Reading an antibody interface on a LuxR-family regulator, one substitution at a time

The target is a LuxR family transcriptional regulator (Modular protein) from Rhodococcus: MTTASLDHLRPPQIHAVPGQAHPMARGLRRPHLSPREIEVLLHWLRCDSKNEVAAGLFLSIGTVNTHLARIRTKYRDVGRSAPTKAALVARAVQDGLIELHEL

The starting antibody Fv, with heavy-chain residues marked H: and light-chain residues L:, each chain numbered sequentially: VH: QVQLPESGPRLVKPSETLSLTCSVSGESVSSISSWWTWIRQHPGKGLEWIGNILGRRYTDYSPSLKTRLTISIDTSKNQFYLRLNSATAADTAVYYCARYGVPPTPSKINRLAMDVWGQGTTVTVSS VL: DIVMTQSPLSLPVTPGEPASISCRSSQSLLDSDGYSDLDWYLQKPGQSPQLLIYLASNRFSGVPDRFSGSGSGTYFTLKISRVEAEDVGVYYCMQSLDIPFTFGQGTKVEIK

Backbone model:
């Protein structure tokens, strides 16, 4: 990676931010995550443990694991595999779900 | 309590951009706990979901409007916006903003609903 | 798109009597955690919509006990045990399982 900015990590948008060109905007496929999957993902990225996610969302650990597995499958199906938490952070930043300074 | 007044021009000429603002008080618009939503209602008709935004730039758009539609936020003003390009008479409607978030309730159900709505603003697209 | 179909579209009622509104979806709204992603909204005359019931059966804060929701999967019912004058307006079901979120056509409840 040779750029001084993280513009290429931003997800594609329907209407590009004025005055910017994002080389990845045309090449990134966004997985179709449900609102519930996004809730689980975002809590996971902000928590140190799945127990914290489960407590915050009033879910079992098993249900949290099921949602995370589906999220990973959906990213894999669009060619953007995310097998680790660090990879999921990268995908969330690329897609605009979260910014790096919020972590 | 969360409040969501809408504002913007009530008359838009055909082919111009329909632009609306929702001012959010009582919660940060950039919070990842809630989606900020636009819904419209055509004269004498039911409700139509337009789209929503989570955080700074994660958007979901109605497929029928997607090519003309932008939803965005301004964290410094705590507002979110609707832009609908190339307006036609078919875009004449009452426009609502809404919070799609976890309803405040004693029950432990951490699921989303449209629990706060703006008062609505009528936009007419006419020459 | 998931199509939501309400019945009836018009429902004149006498105050004190029960009312029942149905909502059908073109596909199951059952989510992976066992809830159905079906909400009910009321739009009173001249007002914006307000949440009544979420996840098929959960009353929103401040909604009177006379409102109840039931159903799962593809068929849902909103019941008002004793209609009051303040209950007039248009009732909408909405699914939030998948985008685009879609509403039923609305059921107009009015006093006879």
């Amino acid at each position: 990676m040779t750029t001084a900015s993280l513009d290429h990590l931003r997800p594609p948008q329907i209407h590009a931010v004025p005055g910017q060109a994002h080389p990845m905007a045309r090449g990134l496929r966004r997985p179709h995550l449900s609102p519930r999957e996004i809730e689980v993902l975002l809590h996971w990225l902000r928590c140190d443990s799945k127990n914290e996610v489960a407590a915050g969302l009033f879910l079992s650990i098993g249900t949290v694991n099921t949602h995370l597995a589906r999220i990973r499958t959906k990213y894999r199906d669009v060619g953007r595999s995310a097998p680790t938490k660090a990879a999921l952070v990268a995908r969330a930043v690329q897609d605009g779900l979260i910014e790096l300074h919020e972590l | 309590q969360v409040q969501l007044p809408e504002s913007g021009p009530r008359l838009v000429k055909p082919s111009e951009t329909l632009s609306l603002t929702c001012s959010v008080s009582g919660e940060s618009v950039s919070s990842i706990s809630s989606w900020w939503t636009w819904i419209r209602q055509h004269p004498g008709k039911g409700l139509e979901w337009i789209g929503n935004i989570l955080g700074r730039r994660y958007t979901d758009y109605s497929p029928s409007l997607k090519t003309r539609l932008t939803i965005s936020i301004d964290t410094s003003k705590n507002q979110f916006y609707l832009r609908l390009n190339s307006a036609t008479a078919a875009d004449t409607a009452v426009y609502y903003c809404a919070r799609y978030g976890v309803p405040p309730t004693p029950s432990k159900i951490n699921r989303l609903a449209m629990d706060v709505w703006g008062q609505g603003t009528t936009v007419t697209v006419s020459s | 798109d998931i199509v939501m179909t309400q019945s009836p579209l018009s429902l004149p009622v006498t105050p004190g009597e029960p009312a029942s509104i149905s909502c059908r979806s073109s596909q199951s709204l059952l989510d992976s955690d066992g809830y159905s992603d079906l909400d009910w909204y009321l739009q009173k005359p001249g007002q914006s919509p307000q949440l009544l019931i979420y996840l098929a059966s959960n009353r929103f804060s401040g909604v009177p006990d006379r409102f109840s929701g039931s159903g799962s999967g593809t068929y849902f019912t909103l019941k008002i045990s004793r209609v009051e004058a303040e209950d007039v307006g248009v009732y909408y079901c909405m699914q939030s399982l998948d985008i685009p979120f879609t509403f039923g056509q609305g059921t107009k409840v009015e006093i006879k």

Every structure and every change in binding described here is computed by a structure prediction model, not measured in a laboratory.

1. The first candidate carries the substitution L:S32V, in CDR-L1. Binding after L:S32V is predicted to be far stronger, and the candidate becomes the current lead. The original serine hydrogen-bonds to the target's H67 and R70. Valine cannot do that with its side chain, but it packs against the target's T66, H67 and R70. A likely reason for the gain is that this patch rewards a nonpolar side chain more than a small polar one. Elsewhere, the backbone of L:I99 picks up a hydrogen bond to the target's H32, while H:R56 no longer packs against the target's E99.

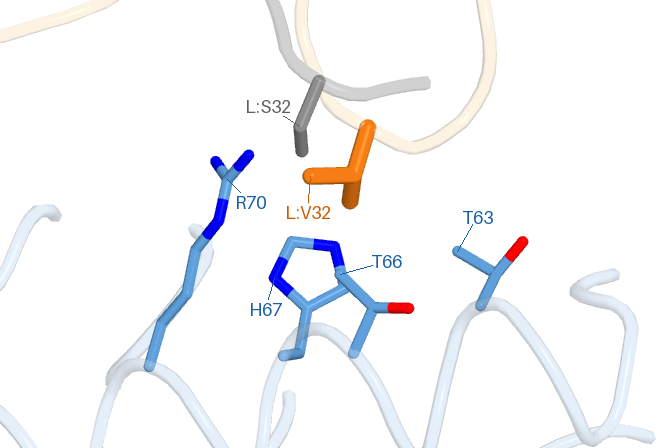
Close-up of L:S32V, with the old side chain in gray, the new one in orange and the target's T63, T66, H67 and R70 in blue. These views use one predicted model apiece and draw its polar contacts as dashes; only those that persist from model to model count as bonds in the text.

2. Next comes H:T59D, in CDR-H2. With H:T59D, the binder may well bind the target less avidly, so the current lead stays. The backbone of residue 59 hydrogen-bonds to the target's R30 before and after, and the new aspartate adds a salt bridge to that same arginine. On paper this looks like a gain. However, H:D60 already pairs with R30, so a second acid may add little there. The candidate also loses the hydrogen bond from H:R57 to the backbone of the target's V93, and the packing of H:Y58 on G96.

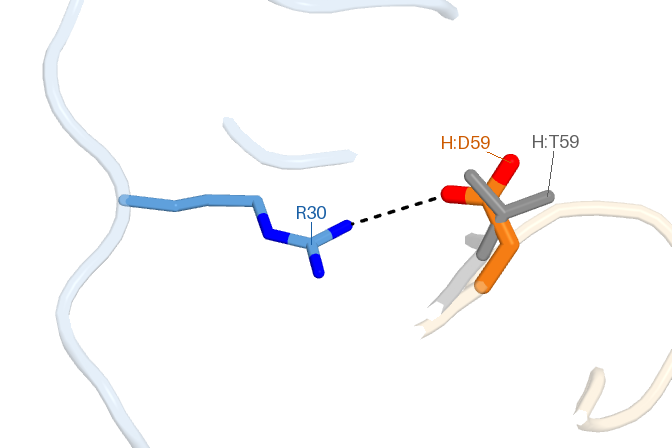
Close-up of H:T59D beside the target's R30.

3. This candidate tests L:D33Y, in CDR-L1, next door to the valine now in the lead. Carrying L:D33Y, the binder forms an interaction with the target that is predicted to be far weaker than that of the current lead, which is kept. In the lead, L:D33 makes a salt bridge with the target's R36 and packs on L59. Tyrosine has no negative charge to offer that arginine, which probably contributes to the loss. The model does not place this variant with confidence, so its new contacts cannot be read in any detail.

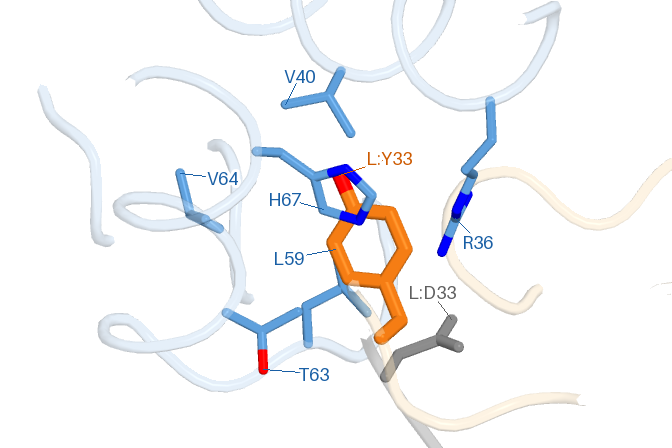
Close-up of L:D33Y, laid onto the earlier design's pose, with the target's R36, V40, L59, T63, V64 and H67.

4. The substitution here is L:V32E, which puts an acid where the lead has valine. Binding after L:V32E is predicted to be far weaker, and the lead does not change. Glutamate does gain a salt bridge with the target's R70, but it also sits near the target's E37, a like charge, and it no longer packs on T66 or H67. The unfavorable charge and the lost nonpolar packing plausibly outweigh the new pairing. Contacts also thin out on the heavy chain: H:W35 leaves the target's P35, and H:N110 gives up its hydrogen bond to the backbone of G56 and its packing on L57.

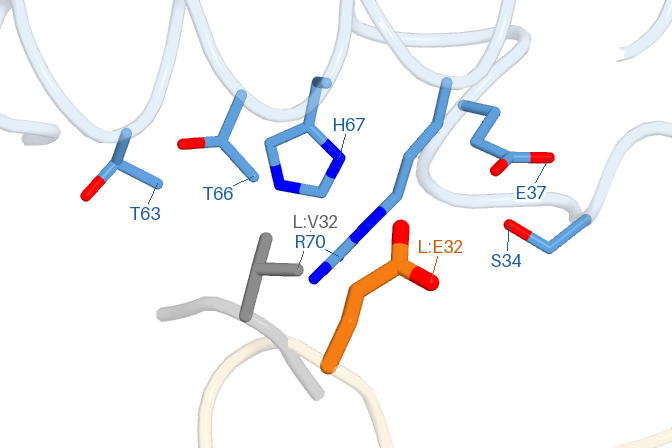
Close-up of L:V32E with the target's S34, E37, T63, T66, H67 and R70.

5. Now L:D33E, in CDR-L1, exchanges one acid for a slightly longer one. With L:D33E, the binder may well bind the target more avidly, a plain predicted gain, and this candidate becomes the current lead. The salt bridge with the target's R36 and the packing on L59 are both kept. Glutamate also packs on R36 and H67 and hydrogen-bonds to H67. The inference is that the extra length lets the side chain reach more of the target without giving up its charge.

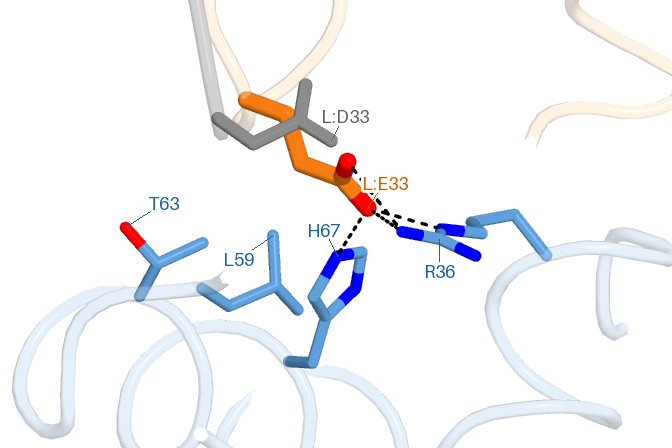
Close-up of L:D33E with the target's R36, L59, T63 and H67.

6. With glutamate now at L:33, L:V32S returns the neighboring position to the residue it had at the start. Carrying L:V32S, the binder forms an interaction with the target that is predicted to be far weaker than that of the current lead, so valine stays. Valine's packing on the target's T66, H67 and R70 shrinks to a marginal touch on H67. Serine is smaller and more polar, which probably suits this patch poorly. A new salt bridge between H:R56 and the target's E102 does not make up the difference.

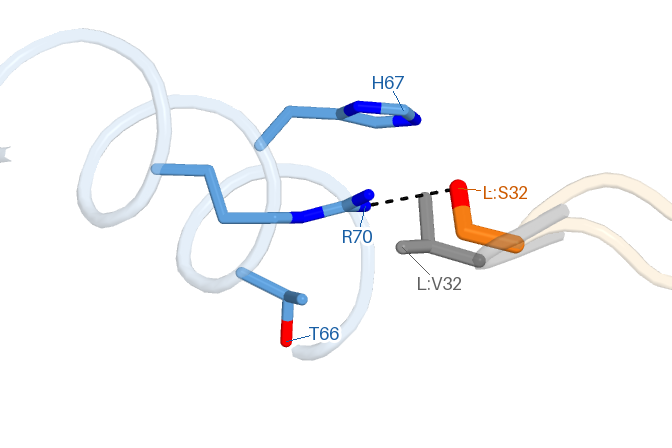
Close-up of L:V32S with the target's T66, H67 and R70.

7. In CDR-H2, the candidate is H:Y58P. Binding after H:Y58P is predicted to be far weaker, and the lead is unchanged. H:Y58 hydrogen-bonds to the target's R30 and packs on R30, I38, D95, G96 and L97. Proline keeps only the packing on R30 and G96, and the whole predicted pose shifts. H:R57 loses its salt bridge with the target's E99, and the backbone of H:T59 loses its hydrogen bond to R30. Losing the large aromatic ring is a likely part of the cause, though the shift blurs the comparison.

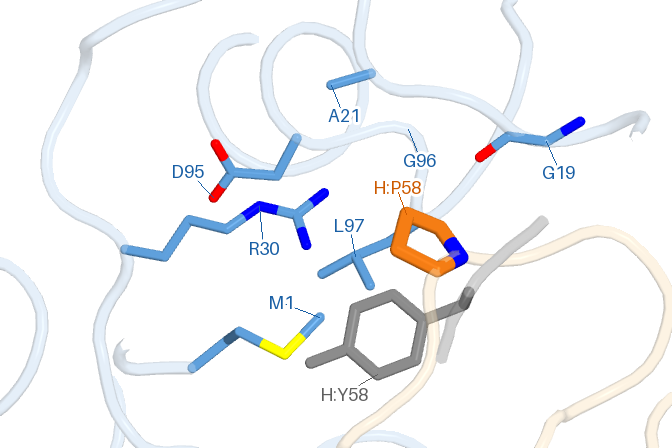
Close-up of H:Y58P, the old binder laid onto the new pose, with the target's M1, G19, A21, R30, D95, G96 and L97.

8. The substitution H:L112K falls in CDR-H3. With H:L112K, the binder may well bind the target more avidly, again a plain predicted gain, and it becomes the current lead. Leucine makes only slight contact with the target's P35. Lysine instead forms a salt bridge with the target's E39. Matching a positive charge to that acid is the most likely source of the improvement.

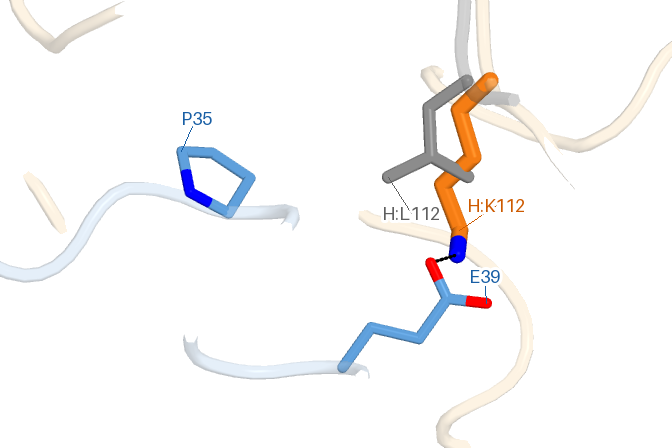
Close-up of H:L112K with the target's P35 and E39.

9. Also in CDR-H3, H:N110P is tried. Carrying H:N110P, the binder forms an interaction with the target that is predicted to roughly match that of the current lead, which is retained. Asparagine's backbone hydrogen-bonds to the target's R36, its side chain hydrogen-bonds to the backbone of G56, and it packs on F58. Proline keeps only the packing on F58. The contacts alone do not explain why losing two hydrogen bonds costs so little.

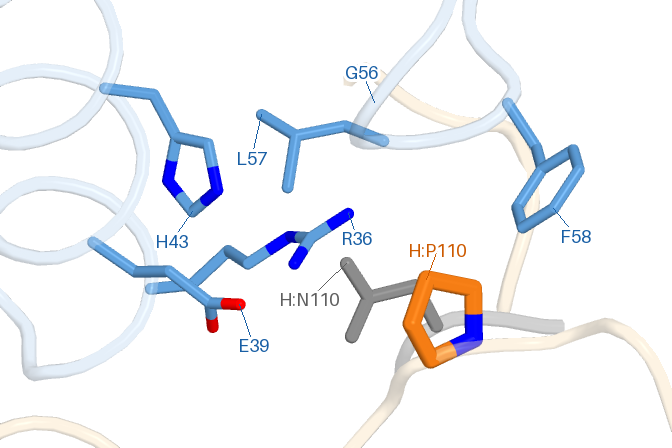
Close-up of H:N110P with the target's R36, E39, H43, G56, L57 and F58.

10. H:Y58F revisits CDR-H2, removing just the hydroxyl group of the tyrosine. Binding after H:Y58F is predicted to be about the same, and the lead stays in place. The hydrogen bond to the target's R30 disappears, as does packing on D95 and G96, but the ring still packs on R30, I38 and L97. This suggests that the aromatic ring matters more here than the hydroxyl.

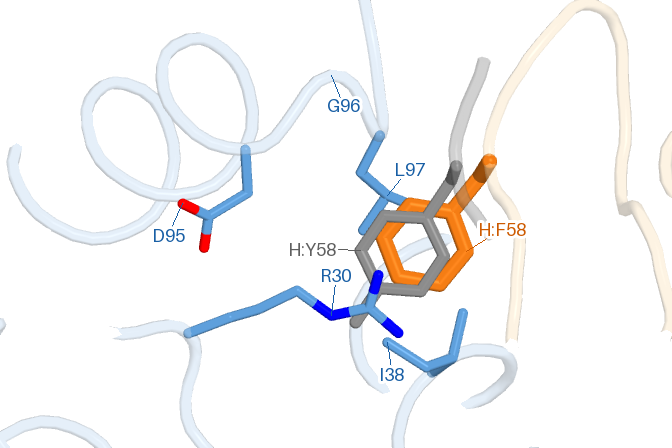
Close-up of H:Y58F with the target's R30, I38, D95, G96 and L97.

11. The next candidate, H:Y100S, replaces a large aromatic residue in CDR-H3 with a small polar one. With H:Y100S, the binder may well bind the target far less avidly, so the lead holds. H:Y100 packs on the target's P35, whereas serine makes no lasting contact with the target. The pose shifts too, and H:Y58 and H:T59 lose their hydrogen bonds to R30. The missing aromatic packing on P35 is a plausible trigger.

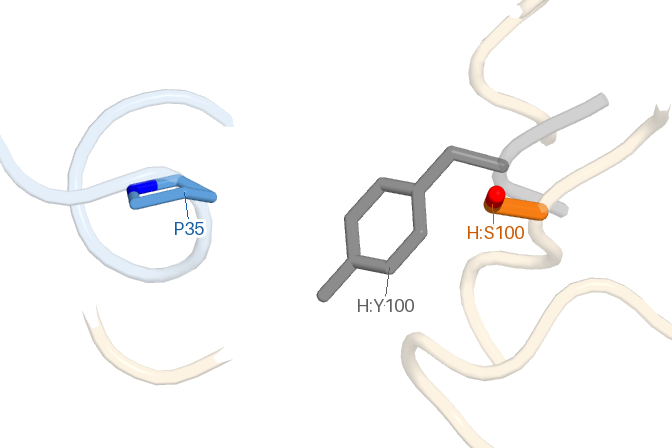
Close-up of H:Y100S with the target's P35.

12. L:N58I lies in CDR-L2. Carrying L:N58I, the binder forms an interaction with the target that is predicted to be much the same as that of the current lead, which is not replaced. Neither asparagine nor isoleucine makes a steady contact with the target, which fits the lack of a clear effect.

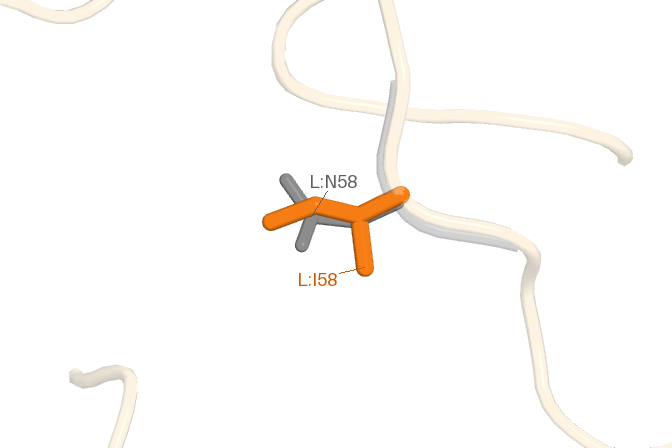
Close-up of L:N58I, where no target residue is close enough to be drawn.

13. H:R57K, in CDR-H2, swaps one positively charged residue for another. Binding after H:R57K is predicted to be about the same, and the lead is kept. Lysine preserves the salt bridge with the target's E99 and the packing on G96, and adds packing on H22. The pose shifts somewhere in the process, but keeping the positive charge probably accounts for the similar result.

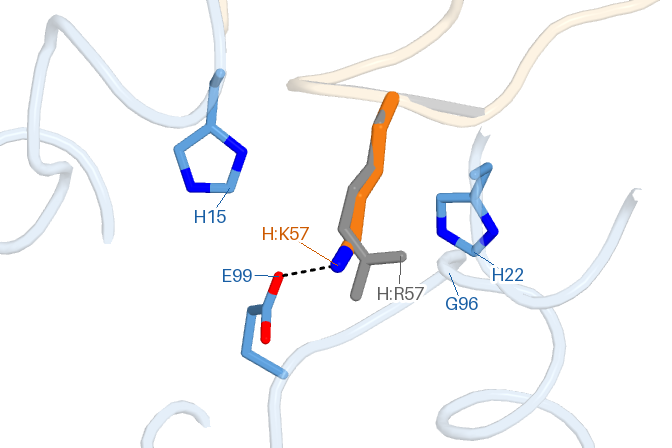
Close-up of H:R57K, the old binder laid onto the new pose, with the target's H15, H22, G96 and E99.

14. H:R111K makes the same kind of exchange in CDR-H3. With H:R111K, the binder may well bind the target just as before, and the lead is not replaced. Both side chains pack on the target's R36 while bringing a like charge close to it, so the substitution leaves that mixed situation as it was. H:N110 gains a hydrogen bond to R36, with no clear predicted benefit.

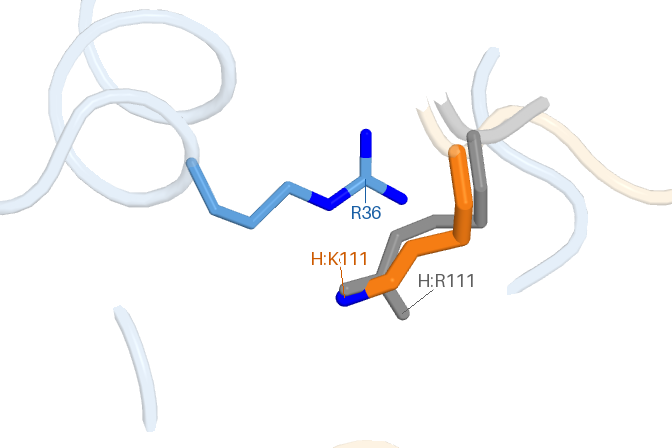
Close-up of H:R111K with the target's R36.

The overall best is therefore the lead set by H:L112K, which also carries L:S32V and L:D33E. It is predicted to bind far more strongly than the starting design.

The final design: VH: QVQLPESGPRLVKPSETLSLTCSVSGESVSSISSWWTWIRQHPGKGLEWIGNILGRRYTDYSPSLKTRLTISIDTSKNQFYLRLNSATAADTAVYYCARYGVPPTPSKINRKAMDVWGQGTTVTVSS VL: DIVMTQSPLSLPVTPGEPASISCRSSQSLLDVEGYSDLDWYLQKPGQSPQLLIYLASNRFSGVPDRFSGSGSGTYFTLKISRVEAEDVGVYYCMQSLDIPFTFGQGTKVEIK

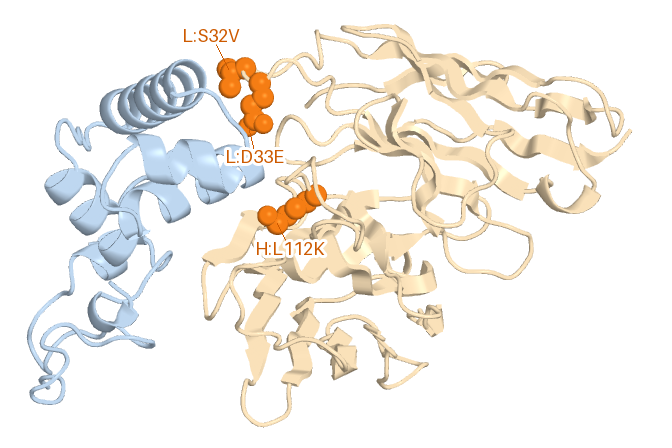
The whole final complex, with the target in pale blue, the binder in pale orange and the side chains that differ from the start as orange spheres.

What does this target want from a binder? At L:32, the predictions favor a nonpolar side chain such as valine against the target's T66, H67 and R70; serine and glutamate both fare far worse. At L:33, they favor an acid facing R36, with glutamate ahead of aspartate and tyrosine a poor choice. At H:112, a lysine that can pair with E39 is preferred to leucine.

Two aromatic positions also appear to carry weight. H:58 wants a ring over R30, I38 and L97, and either tyrosine or phenylalanine will do, while proline is best avoided. H:100 favors tyrosine over serine against P35. At H:57, a positive charge facing E99 is worth keeping, as either arginine or lysine, although no uncharged residue was tried there.

Some positions are more forgiving: H:N110P, H:R111K and L:N58I are all predicted to change little. The broader caution is that an added salt bridge is no guarantee of a gain. Acids at H:59 and L:32 each find an arginine and still lose ground, so the predictions favor new charge where it meets an unpaired opposite charge without giving up good packing.